The target is the pyocin activator protein PrtN from Acinetobacter, possibly a single domain of it.

Target sequence: MRNTSDIQLMLLEKYKHSPVILLETVLKDFFPHLNLSSAKKKAACQMLPFPVFKAEKSQKSPYLVNIFDLAKYLAKQSNLGTKDWENMNR

Starting nanobody, numbered sequentially along the chain: QVQLQESGGGLVQAGGSLRLSCAASGSTSSINIMGWYRQAPGKEREFVATIGDSGIINYADSVKGRFTISRDNAKNTVYLQMNSLKPEDTAVYYCAVVTVIPGIIGGFEDYWGQGTQVTVSS

Every structure and every effect on binding described here comes from computation, not experiment.

## Variant 1: S54R+D110A

The binder's Ser54, in CDR2, has no steady contact with the target, while Asp110, in CDR3, forms a salt bridge with target Lys42 and packs against target Met47. Our calculations indicate that S54R+D110A disfavors complex formation, so the starting design remains the incumbent, the best design so far. No reliable pose emerges. Either the loss of a charge pair or the addition of a bulky cation could be responsible.

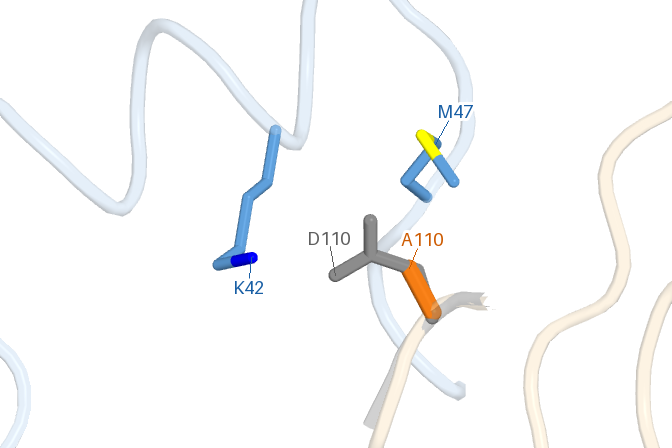
D110A, with the variant laid onto the earlier design's pose, shows the old side chain in gray, the new one in orange, and target Lys42 and Met47 in blue. Throughout, dashed lines are the polar contacts of just the one model drawn; the text counts only contacts that most of the models share.

## Variant 2: I105W

Ile105, in the binder's CDR3, rests against target Phe30 and Leu74, and its backbone hydrogen-bonds to target Tyr73. What I105W does, in the model, is leave binding about as it was, and the incumbent stays. Tryptophan keeps the packing, extends it to target Gln77, and hydrogen-bonds to target Ser78 and the Leu74 backbone, but the bond to Tyr73 disappears. The site seems to accept a larger hydrophobic residue without rewarding it.

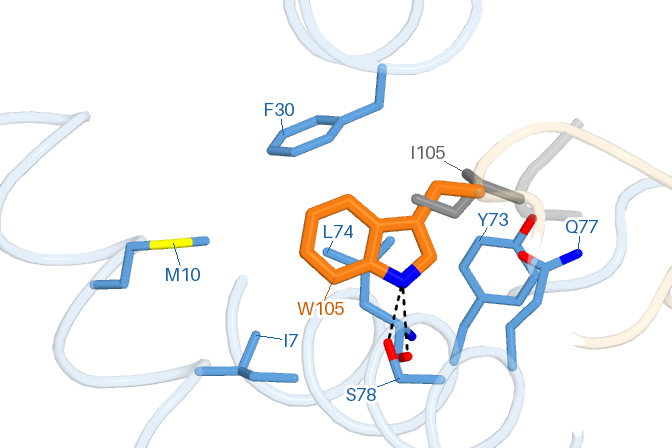
I105W is shown with target residues including Phe30, Tyr73, Leu74, Gln77 and Ser78.

## Variant 3: I101V+G107R

In the binder's CDR3, Ile101 hydrogen-bonds through its backbone to target Gln77, which Gly107 only grazes. The predicted effect of I101V+G107R on binding is neutral, and neither substitution is kept. Valine preserves the backbone bond, and arginine merely brushes target Tyr73. Neither new side chain finds a real partner, which may explain the indifference.

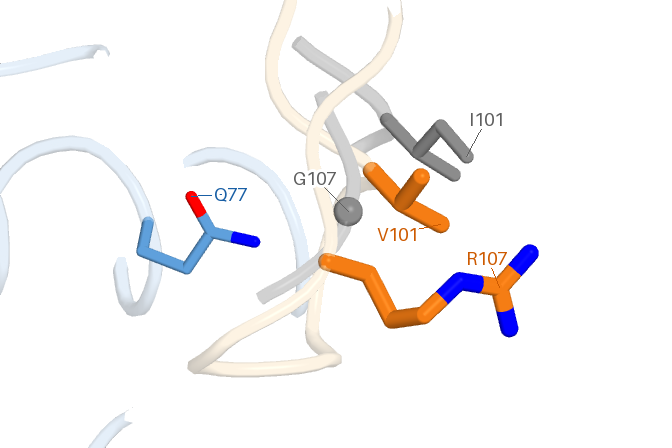
I101V+G107R is shown with target Gln77.

## Variant 4: D53M+F108Y

The binder's Asp53, in CDR2, forms a salt bridge with target Lys76. Its Phe108, in CDR3, nestles among target Phe31, Leu34, Lys42, Leu48 and Pro49. Calculations indicate that D53M+F108Y disfavors complex formation, and the pair is discarded. The complex cannot be placed with confidence. Methionine cannot pair with a charge, and tyrosine brings a hydroxyl to a largely nonpolar site, so either could be at fault.

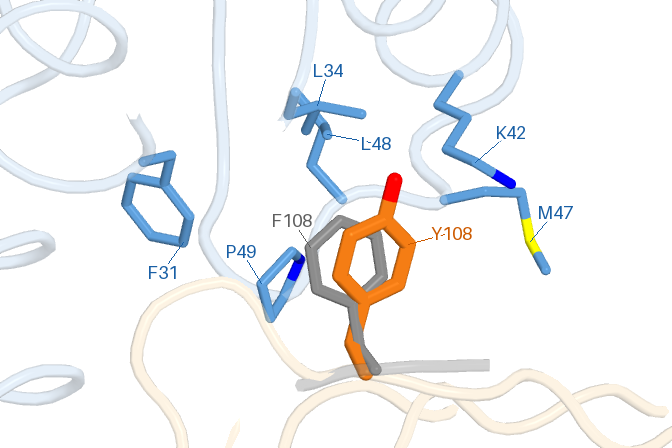
F108Y is shown with target Phe31, Leu34, Lys42, Met47, Leu48 and Pro49.

## Variant 5: I33R

Ile33, in the binder's CDR1, lies at the edge of contact with target Gln46, Leu48 and Pro49. What I33R does is boost predicted binding, and this variant becomes the incumbent. Arginine hydrogen-bonds to the backbone of target Gln46 and Leu48. Binder Asn32 also gains a bond to the target's Pro49 backbone, and binder Ile56 meets target Pro51. The likely explanation is that a long hydrogen-bond donor reaches loop carbonyls that isoleucine cannot satisfy.

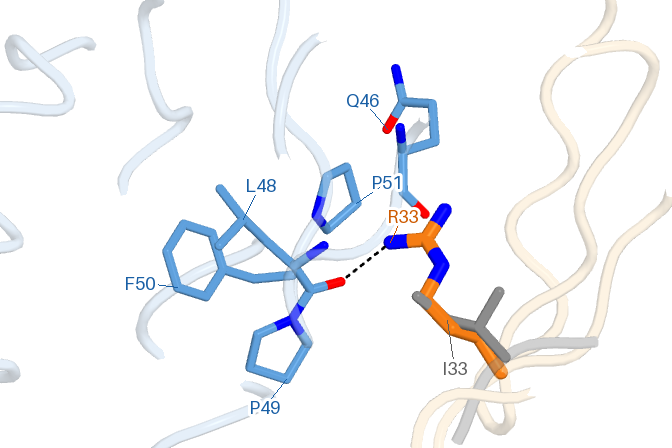
I33R is shown with target Gln46, Leu48, Pro49, Phe50 and Pro51.

## Variant 6: V97G

Val97, at the base of the binder's CDR3, scarcely touches target Met47. The computed effect of V97G is neutral, so valine stays. Glycine is equally peripheral, although other contacts shift: binder Arg33, for example, trades its backbone partner from target Gln46 to Phe50. The side chain at position 97 apparently contributes little to the interface.

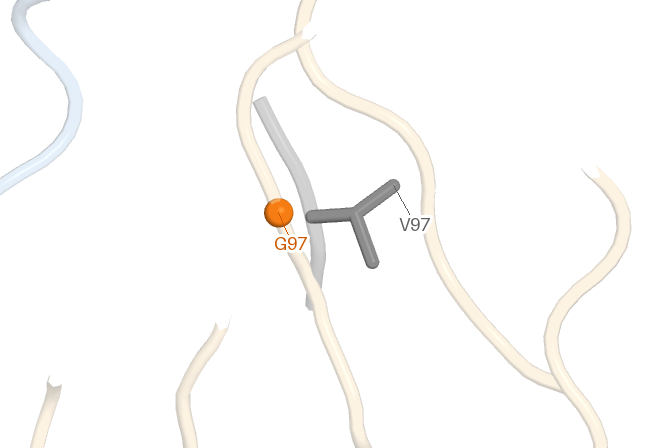
V97G is shown with no target residue close enough to draw.

## Variant 7: S29D+G52L

Neither Ser29 in the binder's CDR1 nor Gly52 in its CDR2 holds a steady contact with the target. Our calculations indicate that S29D+G52L favors complex formation, and both substitutions pass into the incumbent. Aspartate forms a salt bridge with target Lys83, and leucine packs against target Pro51. Binder Arg33 also engages target Gln46 more fully, and the binder's Ile31 backbone bonds to target Lys76. Each new side chain complements its partner, but this variant cannot apportion the credit.

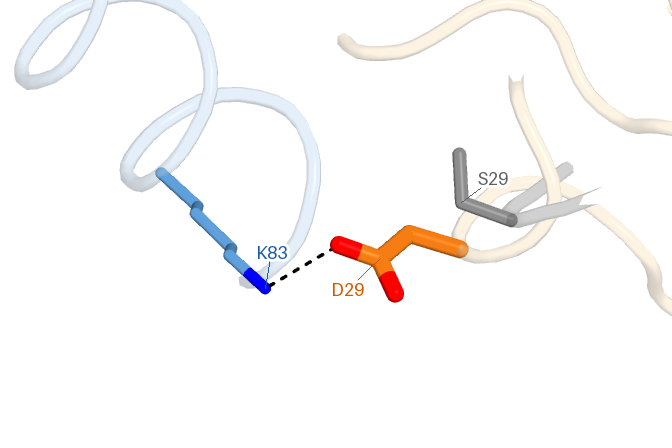
S29D is shown with target Lys83.

## Variant 8: I101L

The binder's Ile101 engages target Gln77 only through a backbone hydrogen bond. In the model, I101L boosts binding, and it joins the incumbent. Leucine makes the same bond, so its own contacts do not explain the gain. Around it, binder Val100 reaches target Leu80, Gly106 forms a backbone-to-backbone bond with target Phe30, and Ile105 moves from target Phe30 and Leu74 to Pro32. Isoleucine and the valine tried earlier both branch at the beta carbon, so removing that branch may let CDR3 settle differently.

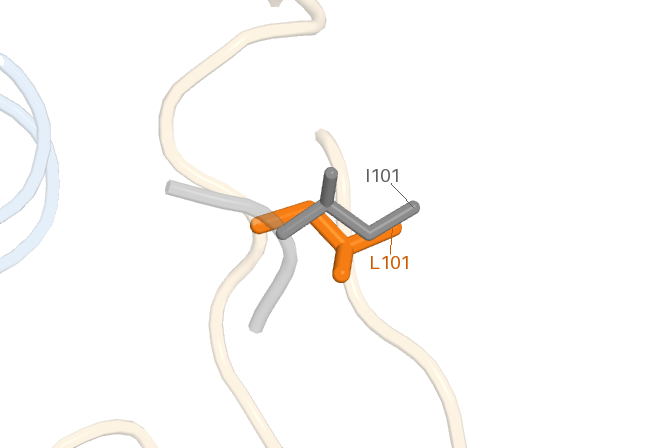
I101L is shown with no target residue close enough to draw.

## Variant 9: R33A

The binder's Arg33 now hydrogen-bonds to the backbone of target Gln46 and Leu48, and also bonds to and packs against the Gln46 side chain. The predicted effect of R33A is strongly unfavorable, and arginine is retained. Alanine holds no steady contact, and the neighboring binder Asn32 stops packing on target Pro49, though it gains hydrogen bonds. Together with I33R, this suggests that arginine's reach and donor groups anchor CDR1 to the target loop.

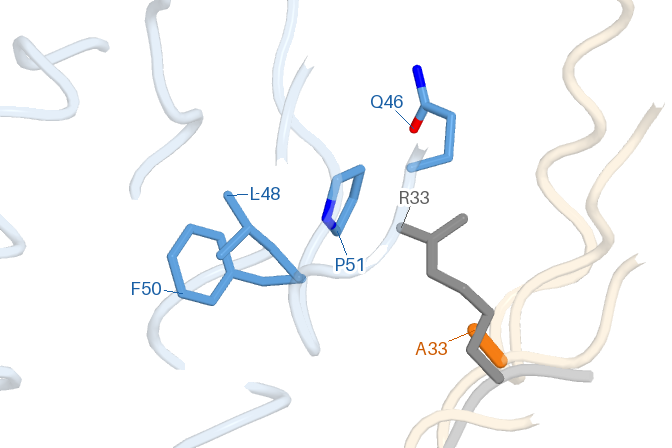
R33A is shown with target Gln46, Leu48, Phe50 and Pro51.

## Variant 10: L52T+P102E

The binder's Leu52 packs against target Pro51, and its Pro102, in CDR3, against target Leu80 and Gly81. Calculations indicate that L52T+P102E strongly disfavors complex formation, so the incumbent stands. Threonine loses Pro51, glutamate keeps only Gly81, and binder Arg33 and Tyr37 lose contacts with target Gln46. Both substitutions replace nonpolar packing with a polar side chain, a plausible cost, though their shares cannot be separated.

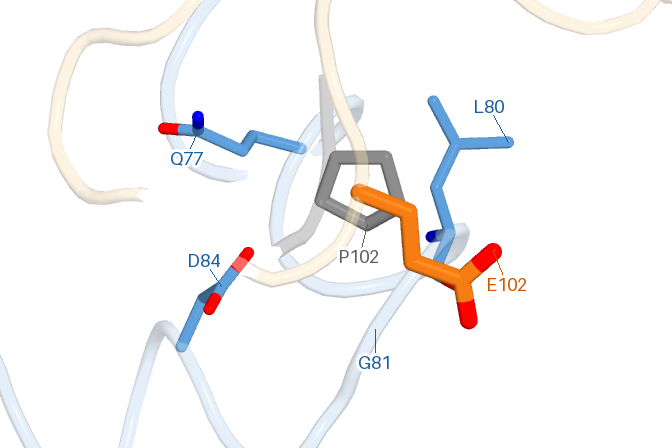
P102E is shown with target Gln77, Leu80, Gly81 and Asp84.

## Variant 11: S30W

Ser30, in the binder's CDR1, only skims target Lys76 and Leu80. What S30W does is reduce predicted binding, and it is set aside. Tryptophan packs against target Leu80 and Asp84, but binder Ile31 loses its bond to target Lys76, and binder Val98 and Val100 lose target Pro49 and Tyr73, respectively. The large ring may win its contacts by displacing more useful ones.

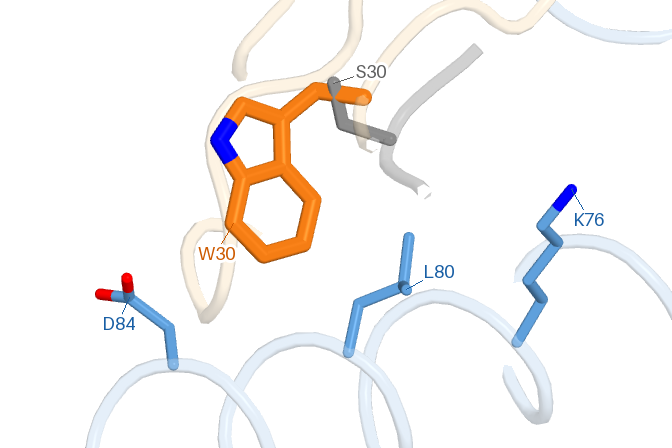
S30W is shown with target Lys76, Leu80 and Asp84.

## Variant 12: I104T

Ile104, in the binder's CDR3, hydrogen-bonds through its backbone to target Gln77. The computed effect of I104T is unfavorable, and isoleucine stays. Threonine keeps that bond, but binder Val100, Ile105 and Gly107 let go of target Leu80, Pro32 and Tyr73, respectively. The cost appears indirect: a smaller, more polar side chain may be less able to support the loop's shape.

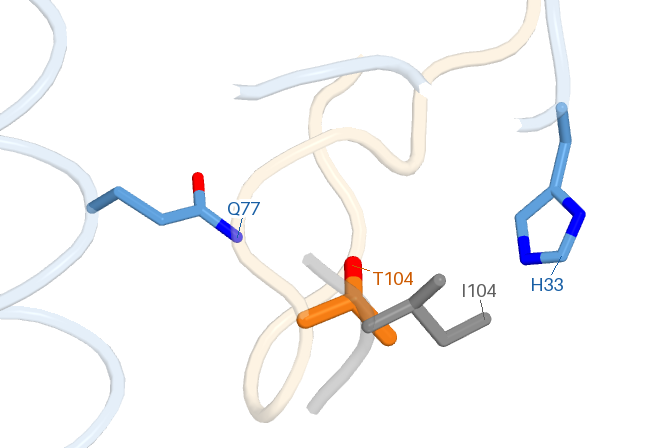
I104T is shown with target His33 and Gln77.

## Variant 13: D29Q

The binder's Asp29 forms a salt bridge with target Lys83. Our calculations indicate that D29Q disfavors complex formation, so aspartate remains. Glutamine, polar but uncharged, finds no lasting partner, just as the original serine found none. This suggests that the negative charge matters and that S29D contributes to the gain in variant 7.

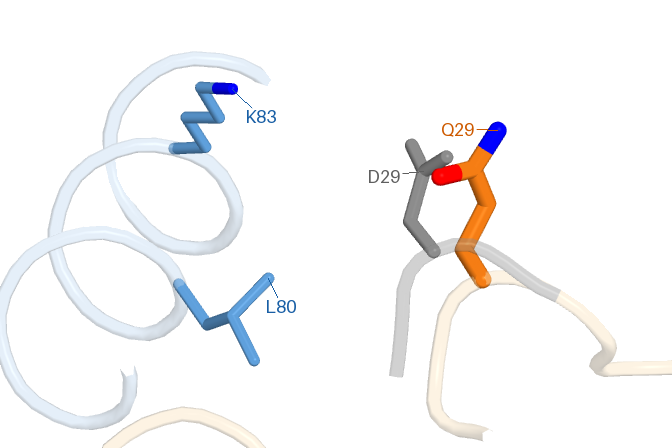
D29Q is shown with target Leu80 and Lys83.

## Variant 14: R33H+F108L

The binder's Arg33 bonds to target Gln46 and Leu48, while its Phe108 sits among target Phe31, Leu34, Lys42, Leu48 and Pro49. In the model, R33H+F108L reduces binding sharply, and the incumbent is unchanged. No dependable pose results. Histidine is shorter than arginine and leucine smaller than phenylalanine, so either or both may fall short of their partners.

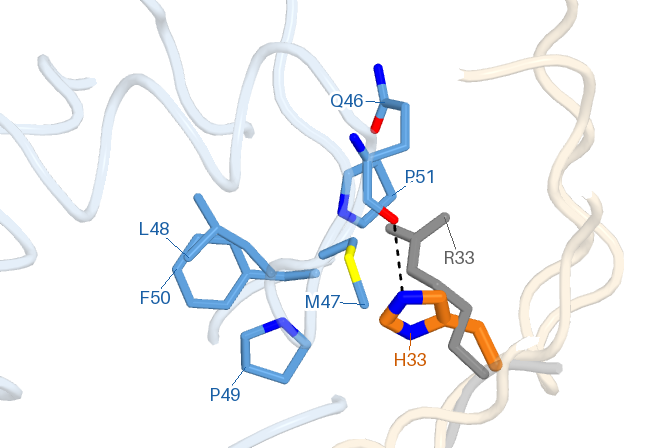
R33H is shown with target Gln46, Met47, Leu48, Pro49, Phe50 and Pro51.

## Variant 15: I104Q+G107L

The backbones of binder Ile104 and Gly107 hydrogen-bond to target Gln77 and Tyr73, respectively. The predicted effect of I104Q+G107L is unfavorable, and neither is carried forward. Both bonds vanish: glutamine only grazes Gln77, and leucine packs against target His33 instead. The result agrees with a preference for a nonpolar residue at 104, although the added bulk at 107 could also contribute.

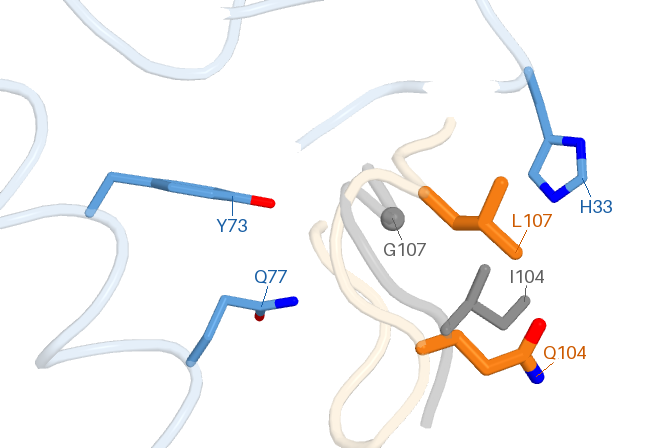
I104Q+G107L is shown with target His33, Tyr73 and Gln77.

## Variant 16: V100I

Val100, in the binder's CDR3, lies against Tyr73, Gln77 and Leu80 on a target helix. Calculations indicate that V100I is neutral toward complex formation, and the incumbent keeps valine. Isoleucine additionally reaches target Lys76, but binder Gly106 and Gly107 lose their backbone bonds to target Phe30 and Tyr73. The extra packing and the lost bonds may roughly cancel.

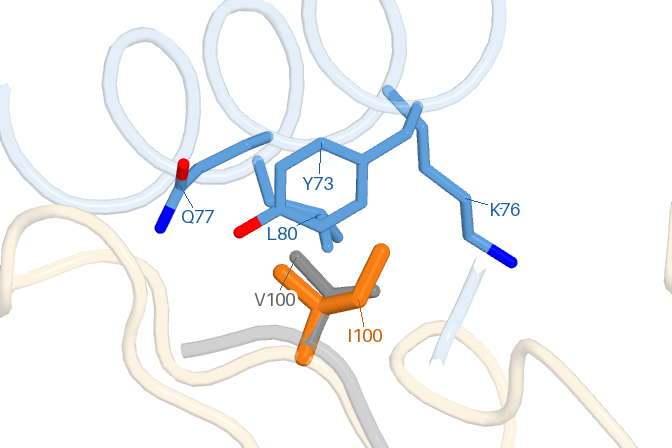
V100I is shown with target Tyr73, Lys76, Gln77 and Leu80.

## Variant 17: F108L

The ring of binder Phe108 spans target Phe31, Leu34, Lys42, Leu48 and Pro49. What F108L does on its own is greatly reduce predicted binding, so phenylalanine stays. Leucine retains only Pro49. Hydrophobicity alone seems insufficient here, and the site probably needs a broad, flat ring to fill it. This substitution could account for much of the loss in variant 14, leaving the effect of histidine at 33 unresolved.

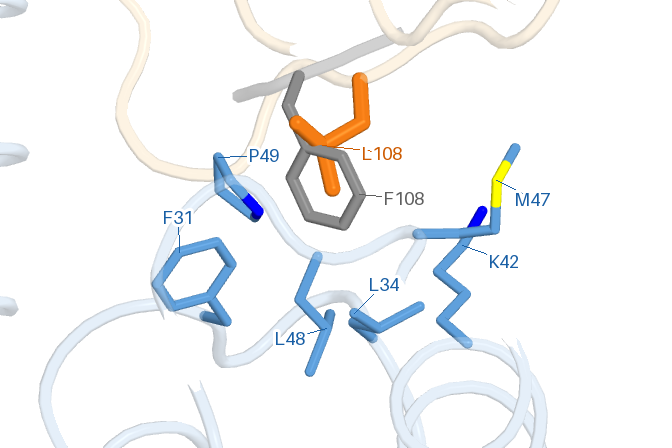
F108L is shown with target Phe31, Leu34, Lys42, Met47, Leu48 and Pro49.

## Variant 18: S54K

The binder's Ser54 makes only glancing contact with target Lys72. The computed effect of S54K is unfavorable, and serine is kept. Lysine finds no stable partner, and binder Ile31 loses its bond to target Lys76. Repulsion from the target's Lys72 and Lys76 is a plausible cause, and would also fit variant 1, which places arginine here.

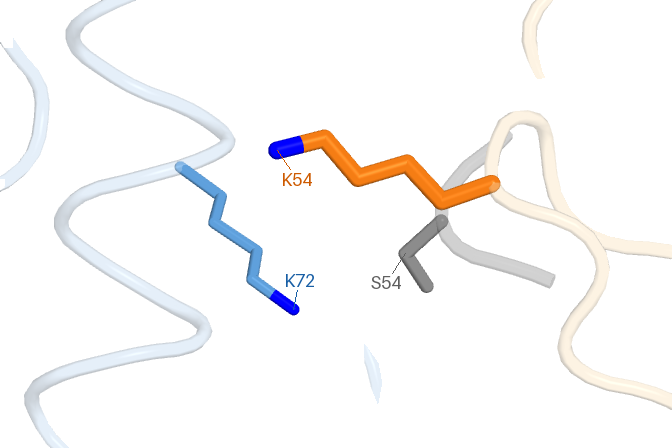
S54K is shown with target Lys72.

## The final design

The best design overall is variant 8, which carries S29D+I33R+G52L+I101L. It is predicted to bind far better than the starting nanobody, with moderate confidence in the modelled interface.

Final sequence: QVQLQESGGGLVQAGGSLRLSCAASGSTDSINRMGWYRQAPGKEREFVATILDSGIINYADSVKGRFTISRDNAKNTVYLQMNSLKPEDTAVYYCAVVTVLPGIIGGFEDYWGQGTQVTVSS

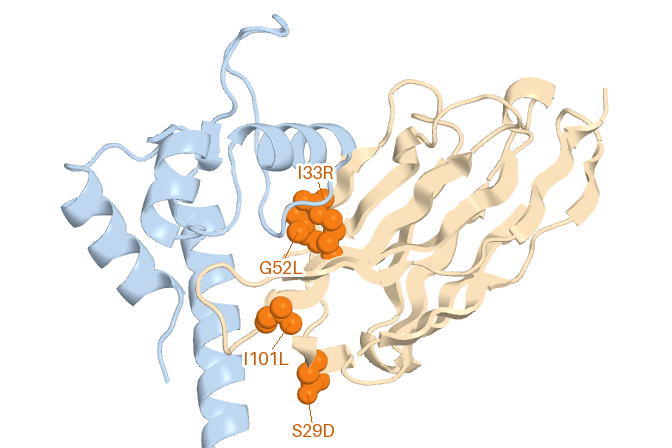
The whole final complex shows the target in pale blue and the binder in pale orange, with side chains that differ from the start as orange spheres.

## What the target wants

The predictions favor two anchors on the binder: arginine at 33, donating hydrogen bonds to the backbone of target Gln46 and Leu48, and phenylalanine at 108, filling the site around target Phe31, Leu34 and Pro49. They also favor a negative charge at 29, opposite target Lys83. Binder Asp53 pairs with target Lys76, while Leu52 and Pro102 cover target Pro51 and Leu80, but the evidence for these comes only from paired substitutions.

The binder's CDR3 relies heavily on backbone bonds to target Phe30, Tyr73 and Gln77, and does best with leucine at 101 and isoleucine at 104, probably through loop shape. Extra hydrophobic bulk at 100 or 105 is tolerated but brings no predicted gain. The changes to avoid are shrinking either anchor, removing the charge at 29, and placing a large ring at 30, a polar residue at 104 or a positive charge at 54.